# Editing a minibinder against bacterial 3-dehydroquinate dehydratase

The binder covers a patch of bacterial 3-dehydroquinate dehydratase made up of a beta strand and the loops and helices around it. This surface mixes hydrophobic side chains, polar side chains and exposed backbone. The binder is a 65-residue miniprotein with a short strand near its N-terminus, followed by three helices. All structures and outcomes here are computed, and none has been measured.

Target sequence: MKKILVINGPNLNLLGSRDPEIYGNKNLQDVERMLNKFLVENKLEKEFEVQFFQSNHEGDLIDFIQDNTKDTHAIIINPGGLTTVGFPLLDALIDSSKLSIEVHISDIHKREEFRRNSIFPNYCVSQISGMGIEGYIQALSDICKYPTEKNNGI

Starting binder: QQEWRFRRSIEAYFELQDLLADHPGLSREEAEAEAERILRRVAREEGIDDPDFLESMMRIFRRMQ

Structure prediction before any mutation:
Amino acid sequence: MKKILVINGPNLNLLGSRDPEIYGNKNLQDVERMLNKFLVENKLEKEFEVQFFQSNHEGDLIDFIQDNTKDTHAIIINPGGLTTVGFPLLDALIDSSKLSIEVHISDIHKREEFRRNSIFPNYCVSQISGMGIEGYIQALSDICKYPTEKNNGI
Amino acid sequence: QQEWRFRRSIEAYFELQDLLADHPGLSREEAEAEAERILRRVAREEGIDDPDFLESMMRIFRRMQ
């Protein structure tokens, strides 16, 4: 079983109760359900699982990564409020040595400042922004498309 | 342009991870030379012509070590 951590930073617990024209009306629980549905619909649920986590506290996010690194295949991270300042969290990703994809829901239309100001491109292999919550599904799809040959036991 | 999804390569990342796992006895210099060969091949195969591709992926690889 290949575990994918889906990690969500500060203020993302308010998704679904904020401006619906910018963020839509889906919350993080809806995102988790959509990711699990994606795995089932593509017959990937026997090979891959997601472990979903959110905290407003950088230390909790760091501890979560460290506690789960041994069994982690890849990480999807929306740093939320830590996007431009979360250097300890970035270091936790680096120390994990796991493939990491940065996603952003909160971008509306052409909000470029997150892309230019994010510190996570220093390690993350890609950044998906401007797709709303579909960015999480795209990240998961990208990861599941490239299993390691050692673990190609489907 | 708004989405930086594939400036780097997920396939390349996993190949670099496999390099380190399969060849733990390589020196840092030897591992980086082999990583560079992998990255140049992946760039050709995926049609990546971004001049920053090699440097950005090598920066990640150095941190994986």

Each mutant is built on the best design so far and compared with it. Edited residues always belong to the binder.

## 1. Isoleucine 60 to tyrosine

Changing isoleucine 60 to tyrosine makes no real difference in silico. The isoleucine, in the third helix, rests against target Tyr123. Tyrosine keeps that contact, hydrogen bonds to the same residue's backbone and reaches target Val125 as the pose shifts. The added contacts bring no advantage, so Ile60 stays.

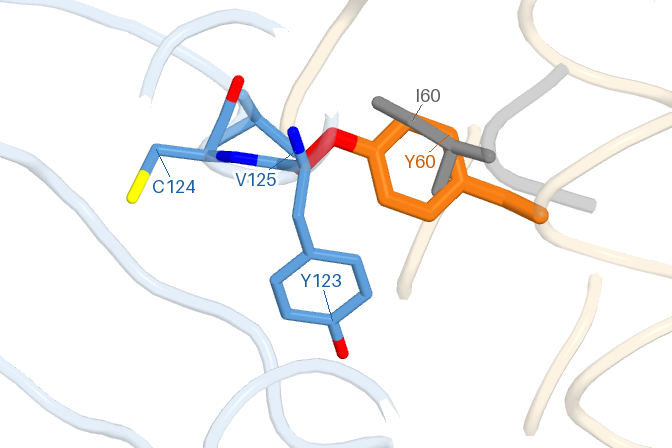
Isoleucine 60 to tyrosine, with the old side chain gray, the new one orange and target Tyr123, Cys124 and Val125 blue. Here and below, any dashes link polar atoms that lie close in one sampled model; only those that persist from model to model count as bonds in the text.

## 2. Alanine 21 to asparagine

The calculation is indifferent to changing alanine 21 to asparagine. Although the pose moves, neither residue at this first-helix position keeps hold of the target, so the new amide has no steady partner there.

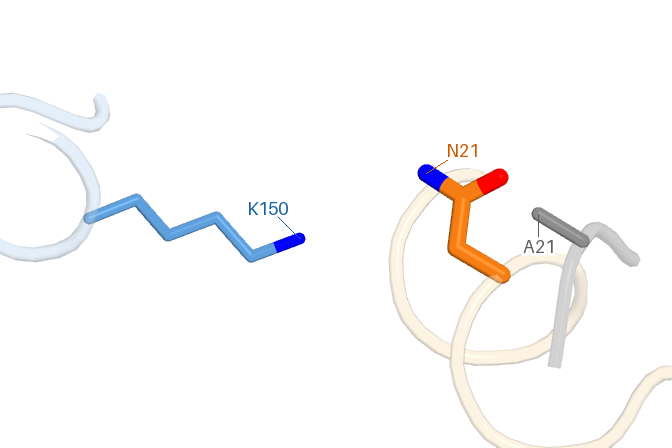
Alanine 21 to asparagine, shown with target Lys150.

## 3. Phenylalanine 14 to methionine

Phenylalanine 14 to methionine ties with the starting design. The ring, on the first helix, lies against target His73, Leu99 and Tyr146, whereas methionine only grazes the latter two. In the shifted pose, binder Phe6 meets target Pro121, which may offset the loss.

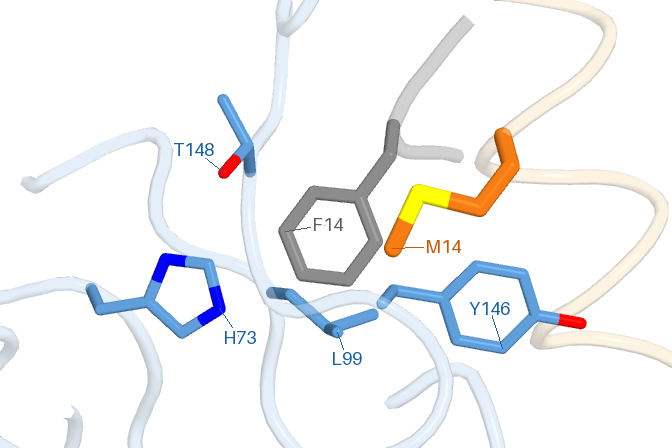
Phenylalanine 14 to methionine, with target His73, Leu99 and Tyr146.

## 4. Glutamine 2 to tyrosine

Editing glutamine 2 to tyrosine is neither favored nor disfavored. Glutamine, in the N-terminal loop, has no lasting contact, while the tyrosine ring finds target Met131. The pose adjusts and binder Arg8 gains a backbone hydrogen bond with target Val125, yet these gains do not show in the outcome.

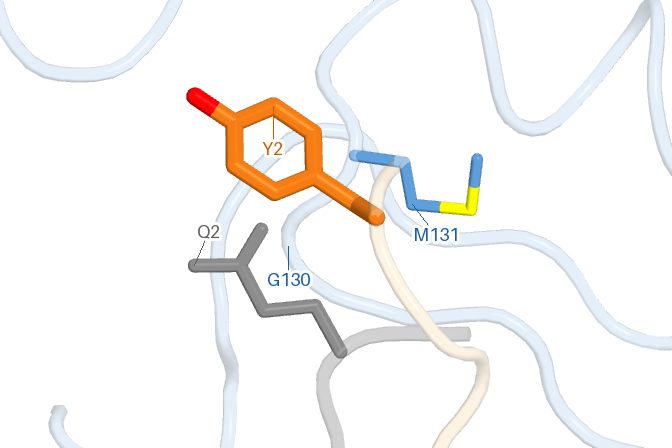
Glutamine 2 to tyrosine near target Gly130 and Met131, with the old binder laid onto the new pose.

## 5. Glutamate 3 to tryptophan and tyrosine 13 to methionine

Together, glutamate 3 to tryptophan and tyrosine 13 to methionine leave the prediction about level. Tryptophan loses the loop glutamate's faint contact with target Gln127 and Ser129. On the first helix, Tyr13 hydrogen bonds to the backbone of target Ser97, Lys98 and Leu99; methionine gives up those bonds and sits against target Leu99 and Val125.

As the pose shifts, binder Phe14 and Gln17 gain contacts while Arg8 and Ile10 lose some, perhaps an even trade.

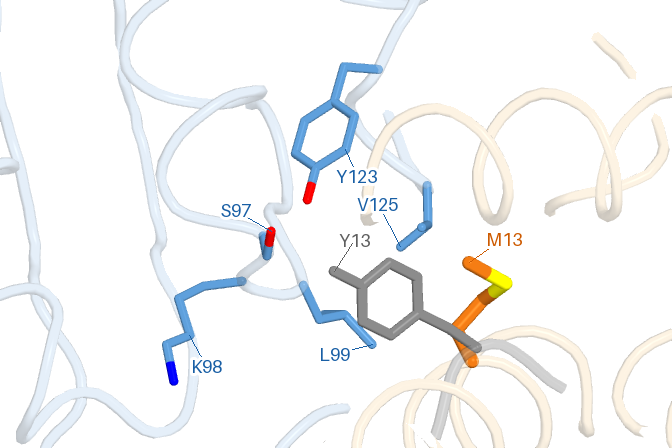
Tyrosine 13 to methionine, with target Ser97, Lys98, Leu99 and Val125.

## 6. Tyrosine 13 to isoleucine

Tyrosine 13 to isoleucine performs much like the starting design in silico. Like methionine, isoleucine contacts target Leu99 and Val125 without hydrogen bonding. This suggests that the tyrosine's bonds to the target backbone bring little net benefit.

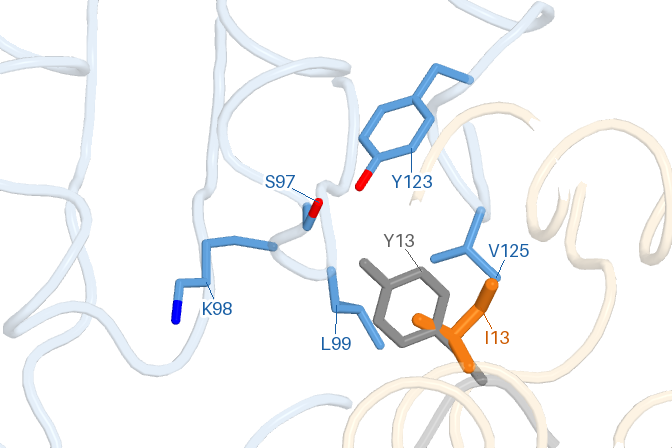
Tyrosine 13 to isoleucine, with target Lys98, Leu99, Tyr123 and Val125.

## 7. Arginine 5 to glutamine and phenylalanine 6 to methionine

Arginine 5 to glutamine with phenylalanine 6 to methionine comes out even. Both sit in the binder's strand, where their contacts are light at this stage. Position 5 loses a glancing touch on target Gln127, while position 6 settles more firmly against target Ser126 in a shifted pose.

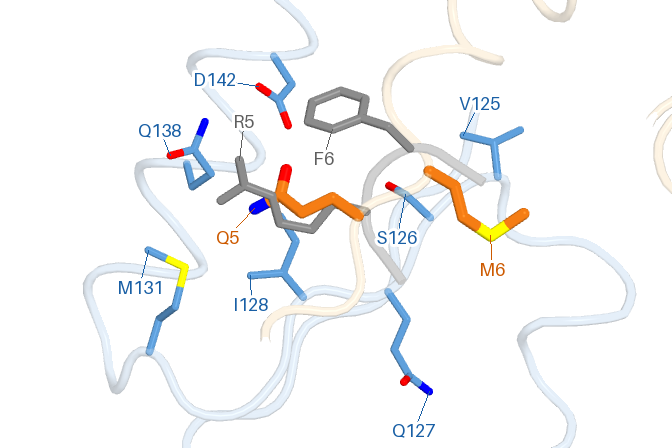
Arginine 5 to glutamine and phenylalanine 6 to methionine, with target Ser126, Gln127 and Ile128.

## 8. Arginine 8 to lysine and phenylalanine 14 to tyrosine

The calculation shows no preference when arginine 8 to lysine is paired with phenylalanine 14 to tyrosine. In the loop after the strand, lysine lacks arginine's forked guanidinium group and loses the hydrogen bonds to the backbone of target Pro121 and Cys124. The pose moves, and its own backbone bonds with target Val125. Tyr14 keeps target Leu99 and Tyr146, exchanging His73 for Thr148.

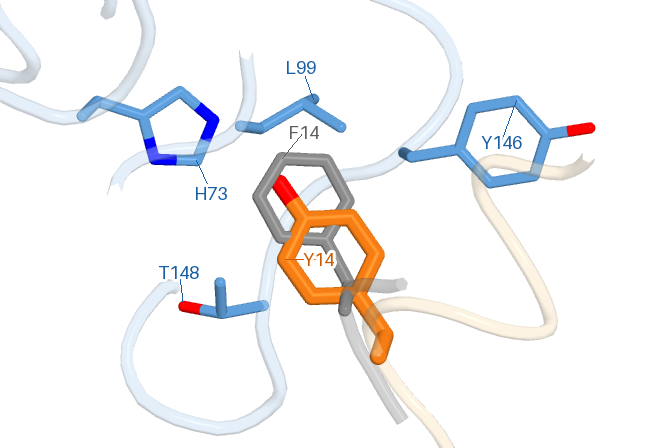
Phenylalanine 14 to tyrosine, with target His73, Leu99, Tyr146 and Thr148.

## 9. Glutamate 3 to threonine and alanine 21 to glutamine

Glutamate 3 to threonine plus alanine 21 to glutamine is also a draw. Position 3 swaps marginal contact with target Gln127 and Ser129 for marginal contact with Met131, and position 21 stays unengaged. The starting sequence remains the best design so far.

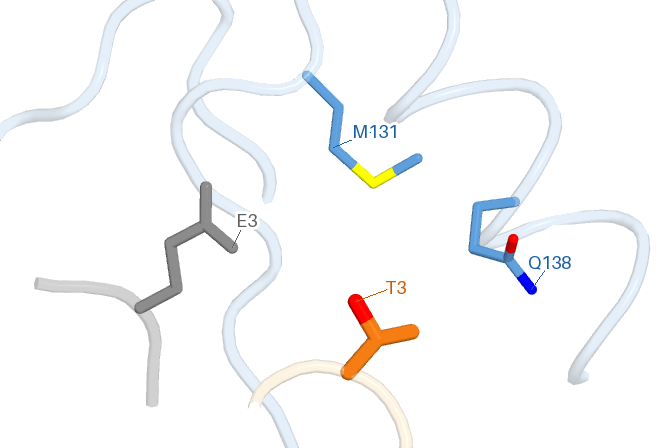
Glutamate 3 to threonine near target Met131 and Gln138, with the old binder laid onto the new pose.

## 10. Methionine 64 to leucine

Methionine 64 to leucine is favored by the calculation. Near the end of the third helix, methionine only brushes target Ser97, but leucine nestles against both Ser97 and Tyr123. The pose shifts, bringing binder Tyr13 onto target Tyr123 and letting binder Gln17 hydrogen bond to the backbone of target Ser97.

A branched, less flexible side chain plausibly seats this end of the binder better. Leu64 is carried forward.

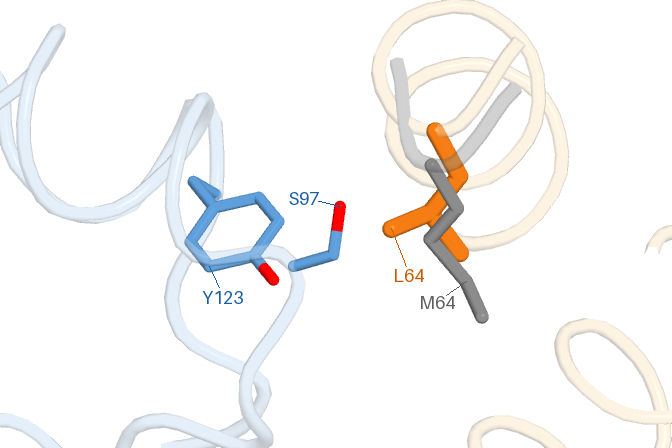
Methionine 64 to leucine, with target Ser97 and Tyr123.

## 11. Glutamate 3 to tyrosine

The glutamate 3 to tyrosine mutant underperforms in silico. In the Leu64 design, Glu3 pairs its backbone with target Ser129 and leans on target Met131. With tyrosine, the pose changes and both contacts give way to packing against target Ile128. The lost backbone pairing is a likely cost, and the edit is dropped.

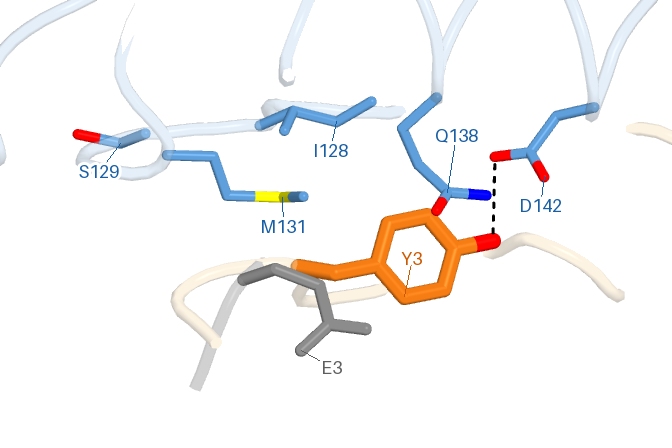
Glutamate 3 to tyrosine, with target Ile128, Ser129 and Met131.

## 12. Glutamate 3 to arginine and tryptophan 4 to tyrosine

Glutamate 3 to arginine combined with tryptophan 4 to tyrosine outperforms the best design so far in silico. Arg3 preserves the contacts with target Ser129 and Met131. Next to it in the loop, tryptophan lies against target Ile128 and Gln138, whereas tyrosine lies against Ser126 and Ile128 and hydrogen bonds to Gln138 and Asp142.

A ring tipped with a hydroxyl seems to suit this partly polar spot, but the edits arrive together and neither can take sole credit. Both are kept.

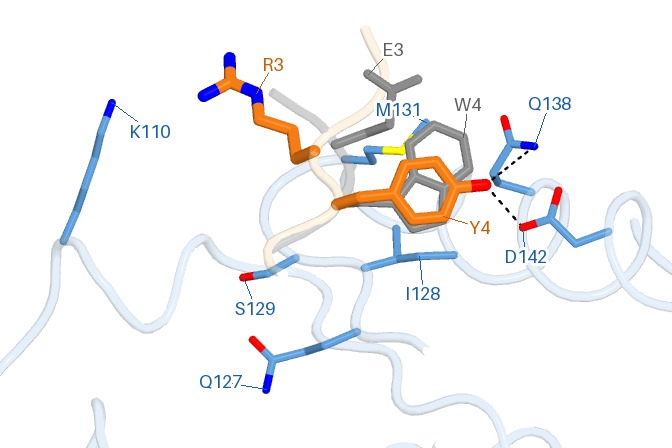
Glutamate 3 to arginine and tryptophan 4 to tyrosine, with target Ile128, Ser129, Met131, Gln138 and Asp142.

## 13. Tyrosine 13 to phenylalanine

The calculation favors tyrosine 13 to phenylalanine. Removing the hydroxyl removes this residue's hydrogen bonds to the target, while the ring stays against target Lys98, Leu99, Tyr123 and Val125.

Burying a hydroxyl means stripping away its water, and the bonds here may not repay that cost. Methionine and isoleucine, neutral in the starting design, also lack the hydroxyl, so keeping the ring may matter too. Phe13 is carried forward.

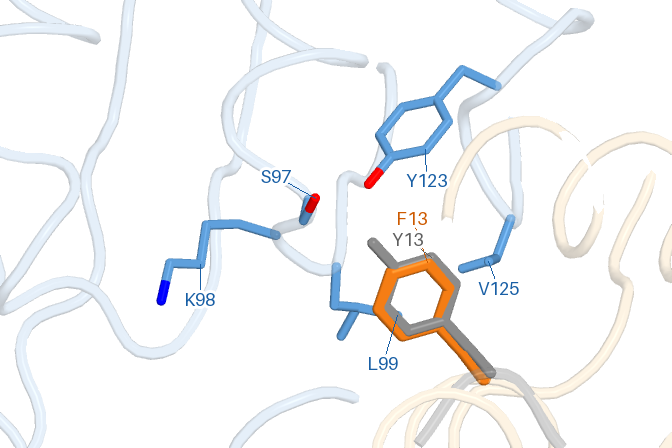
Tyrosine 13 to phenylalanine, with target Lys98, Leu99, Tyr123 and Val125.

## 14. Arginine 44 to glutamate

Arginine 44 to glutamate leaves the computed outcome essentially unchanged. This second-helix position has no stable target contact with either charge, and Arg44 stays.

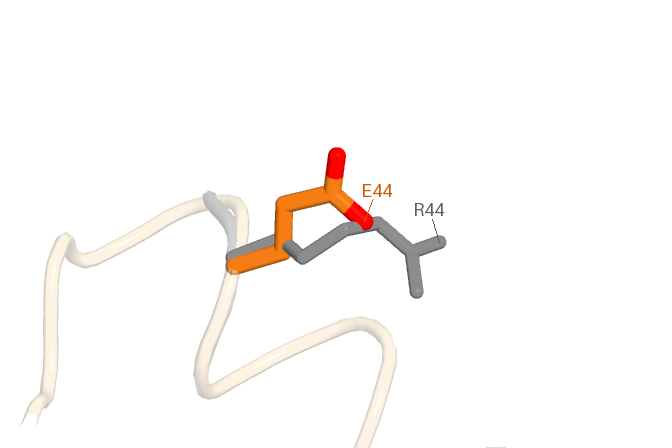
Arginine 44 to glutamate, with no target residue close enough to be drawn.

## 15. Arginine 3 to glutamate and glutamate 11 to arginine

Reverting arginine 3 to glutamate while changing glutamate 11 to arginine gives a tie. Glu3 comes near the similarly charged target Asp107 but retains the contacts with target Ser129 and Met131. Position 11, in the first helix, touches target Tyr146 either way.

This hints that Tyr4 matters more than Arg3 in mutant 12, although the edit at position 11 prevents a clean comparison. Neither edit is kept.

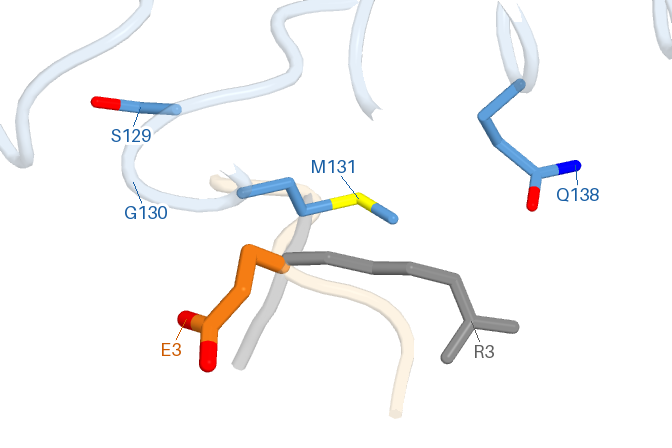
Arginine 3 to glutamate, with target Ser129, Gly130 and Met131.

## 16. Phenylalanine 6 to leucine and arginine 8 to glutamine

Phenylalanine 6 to leucine with arginine 8 to glutamine is strongly disfavored by the calculation. By now Phe6 covers target Pro121 and Cys124 through Gln127, and pairs its backbone with Gln127. Arg8 hydrogen bonds to the backbone of target Pro121, Cys124 and Val125.

In the mutant's shifted pose, Leu6 moves to target Ile101 and Asp142, and Gln8 has no steady partner. Binder Arg3 loses its bond to target Ser129, binder Tyr4 loses its packing on Ile128 and its bond to Gln138, and binder Arg7 approaches the positively charged target Lys145. The strand appears to slip out of place, though the blame cannot be split between the edits. Both are discarded.

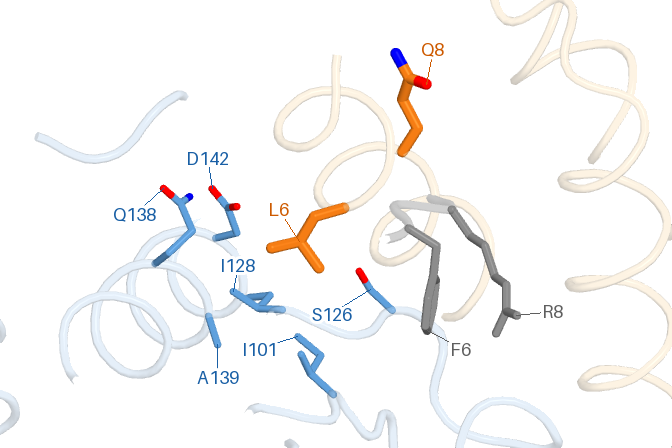
Phenylalanine 6 to leucine and arginine 8 to glutamine near target Ile101, Ser126 and Asp142, with the old binder laid onto the new pose.

## 17. Glutamate 15 to valine

Glutamate 15 to valine has no appreciable effect in silico. Although it neighbors binder Phe14 in the first helix, neither side chain holds a target contact, so the added hydrophobic surface goes unused. Glu15 stays.

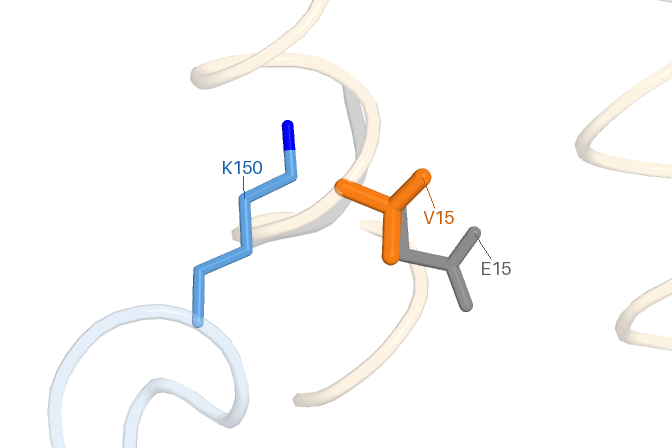
Glutamate 15 to valine, shown with target Lys150.

## 18. Glutamate 11 to proline and phenylalanine 13 to leucine

Glutamate 11 to proline together with phenylalanine 13 to leucine underperforms by a wide margin in silico. Beforehand, Glu11 meets target Tyr146 and Phe13 sits among target Lys98, Leu99, Tyr123 and Val125. The mutant cannot be placed reliably, so there are no new contacts to interpret.

Proline lacks a backbone amide hydrogen and could disturb the first helix, while leucine might fill the ring's space poorly. Either or both could be responsible, and neither is kept.

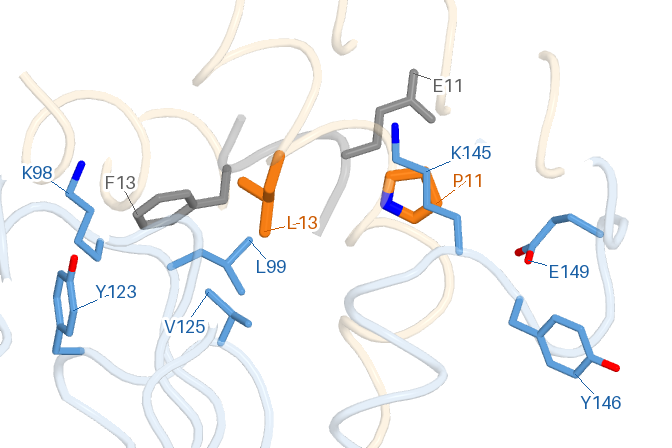
Glutamate 11 to proline and phenylalanine 13 to leucine, with target Leu99, Tyr123, Val125 and Tyr146.

## 19. Glutamine 2 to proline and arginine 63 to tyrosine

Pairing glutamine 2 to proline with arginine 63 to tyrosine is favored by the calculation. Glutamine only skims target Ser129, whereas proline rests on target Gln138 and may stiffen the loop. In the third helix, Tyr63 keeps arginine's contact with target Ile94 and adds target Tyr123, a plausible partner for an aromatic ring. Their separate contributions are unknown, and both edits are kept.

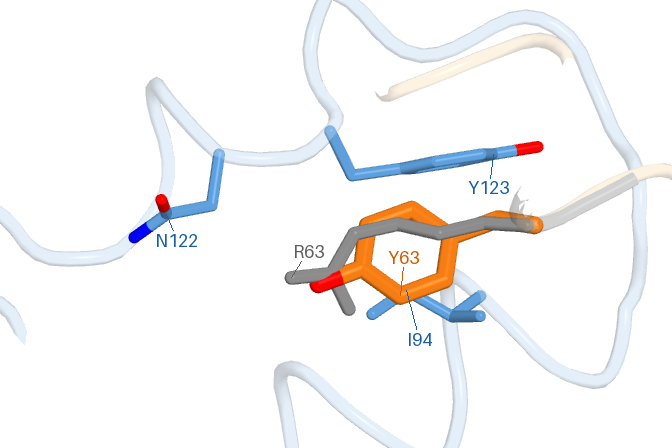
Arginine 63 to tyrosine, with target Ile94, Asn122 and Tyr123.

## The overall best design

Mutant 19 is the overall best, far outperforming the start in silico with a confidently predicted interface. It differs from the start at Pro2, Arg3, Tyr4, Phe13, Tyr63 and Leu64.

Final binder: QPRYRFRRSIEAFFELQDLLADHPGLSREEAEAEAERILRRVAREEGIDDPDFLESMMRIFRYLQ

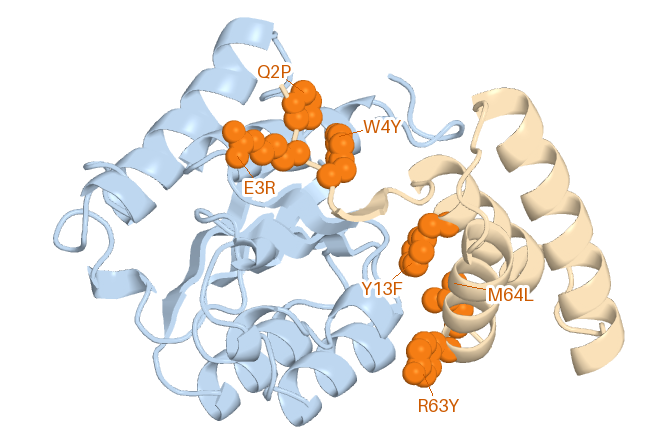
The final complex, with the target pale blue, the binder pale orange and the side chains that differ from the start as orange spheres.

## What this target wants from a binder

The predictions favor an extended N-terminal segment whose backbone pairs with the target's: binder position 3 with Ser129, positions 5 and 6 with Gln127, and position 8 with Val125. The favored design supports this with an aromatic Phe6, an Arg8 that bonds to target backbone, a Tyr4 that bonds to target Gln138 and Asp142, and a salt bridge from binder Arg7 to that aspartate. Position 3 keeps its pairing with either arginine or glutamate.

On the helices, the predictions favor hydrophobic packing. Phenylalanine is the preferred residue among those tried at position 13, and it gathers with binder Ile10 and Phe14 around target Leu99. In the third helix, Ile60, an aromatic Tyr63 and a branched Leu64 together cover target Ile94, Ser97 and Tyr123.

The predictions argue against tyrosine at position 3, and strongly against Leu6 with Gln8 or Pro11 with Leu13. The edits tried at positions 15, 21 and 44, which lack steady target contacts, gain nothing. Extra hydrogen bonds are no guarantee of better predicted binding either: the favored edits add or preserve close packing without disrupting the backbone pairing.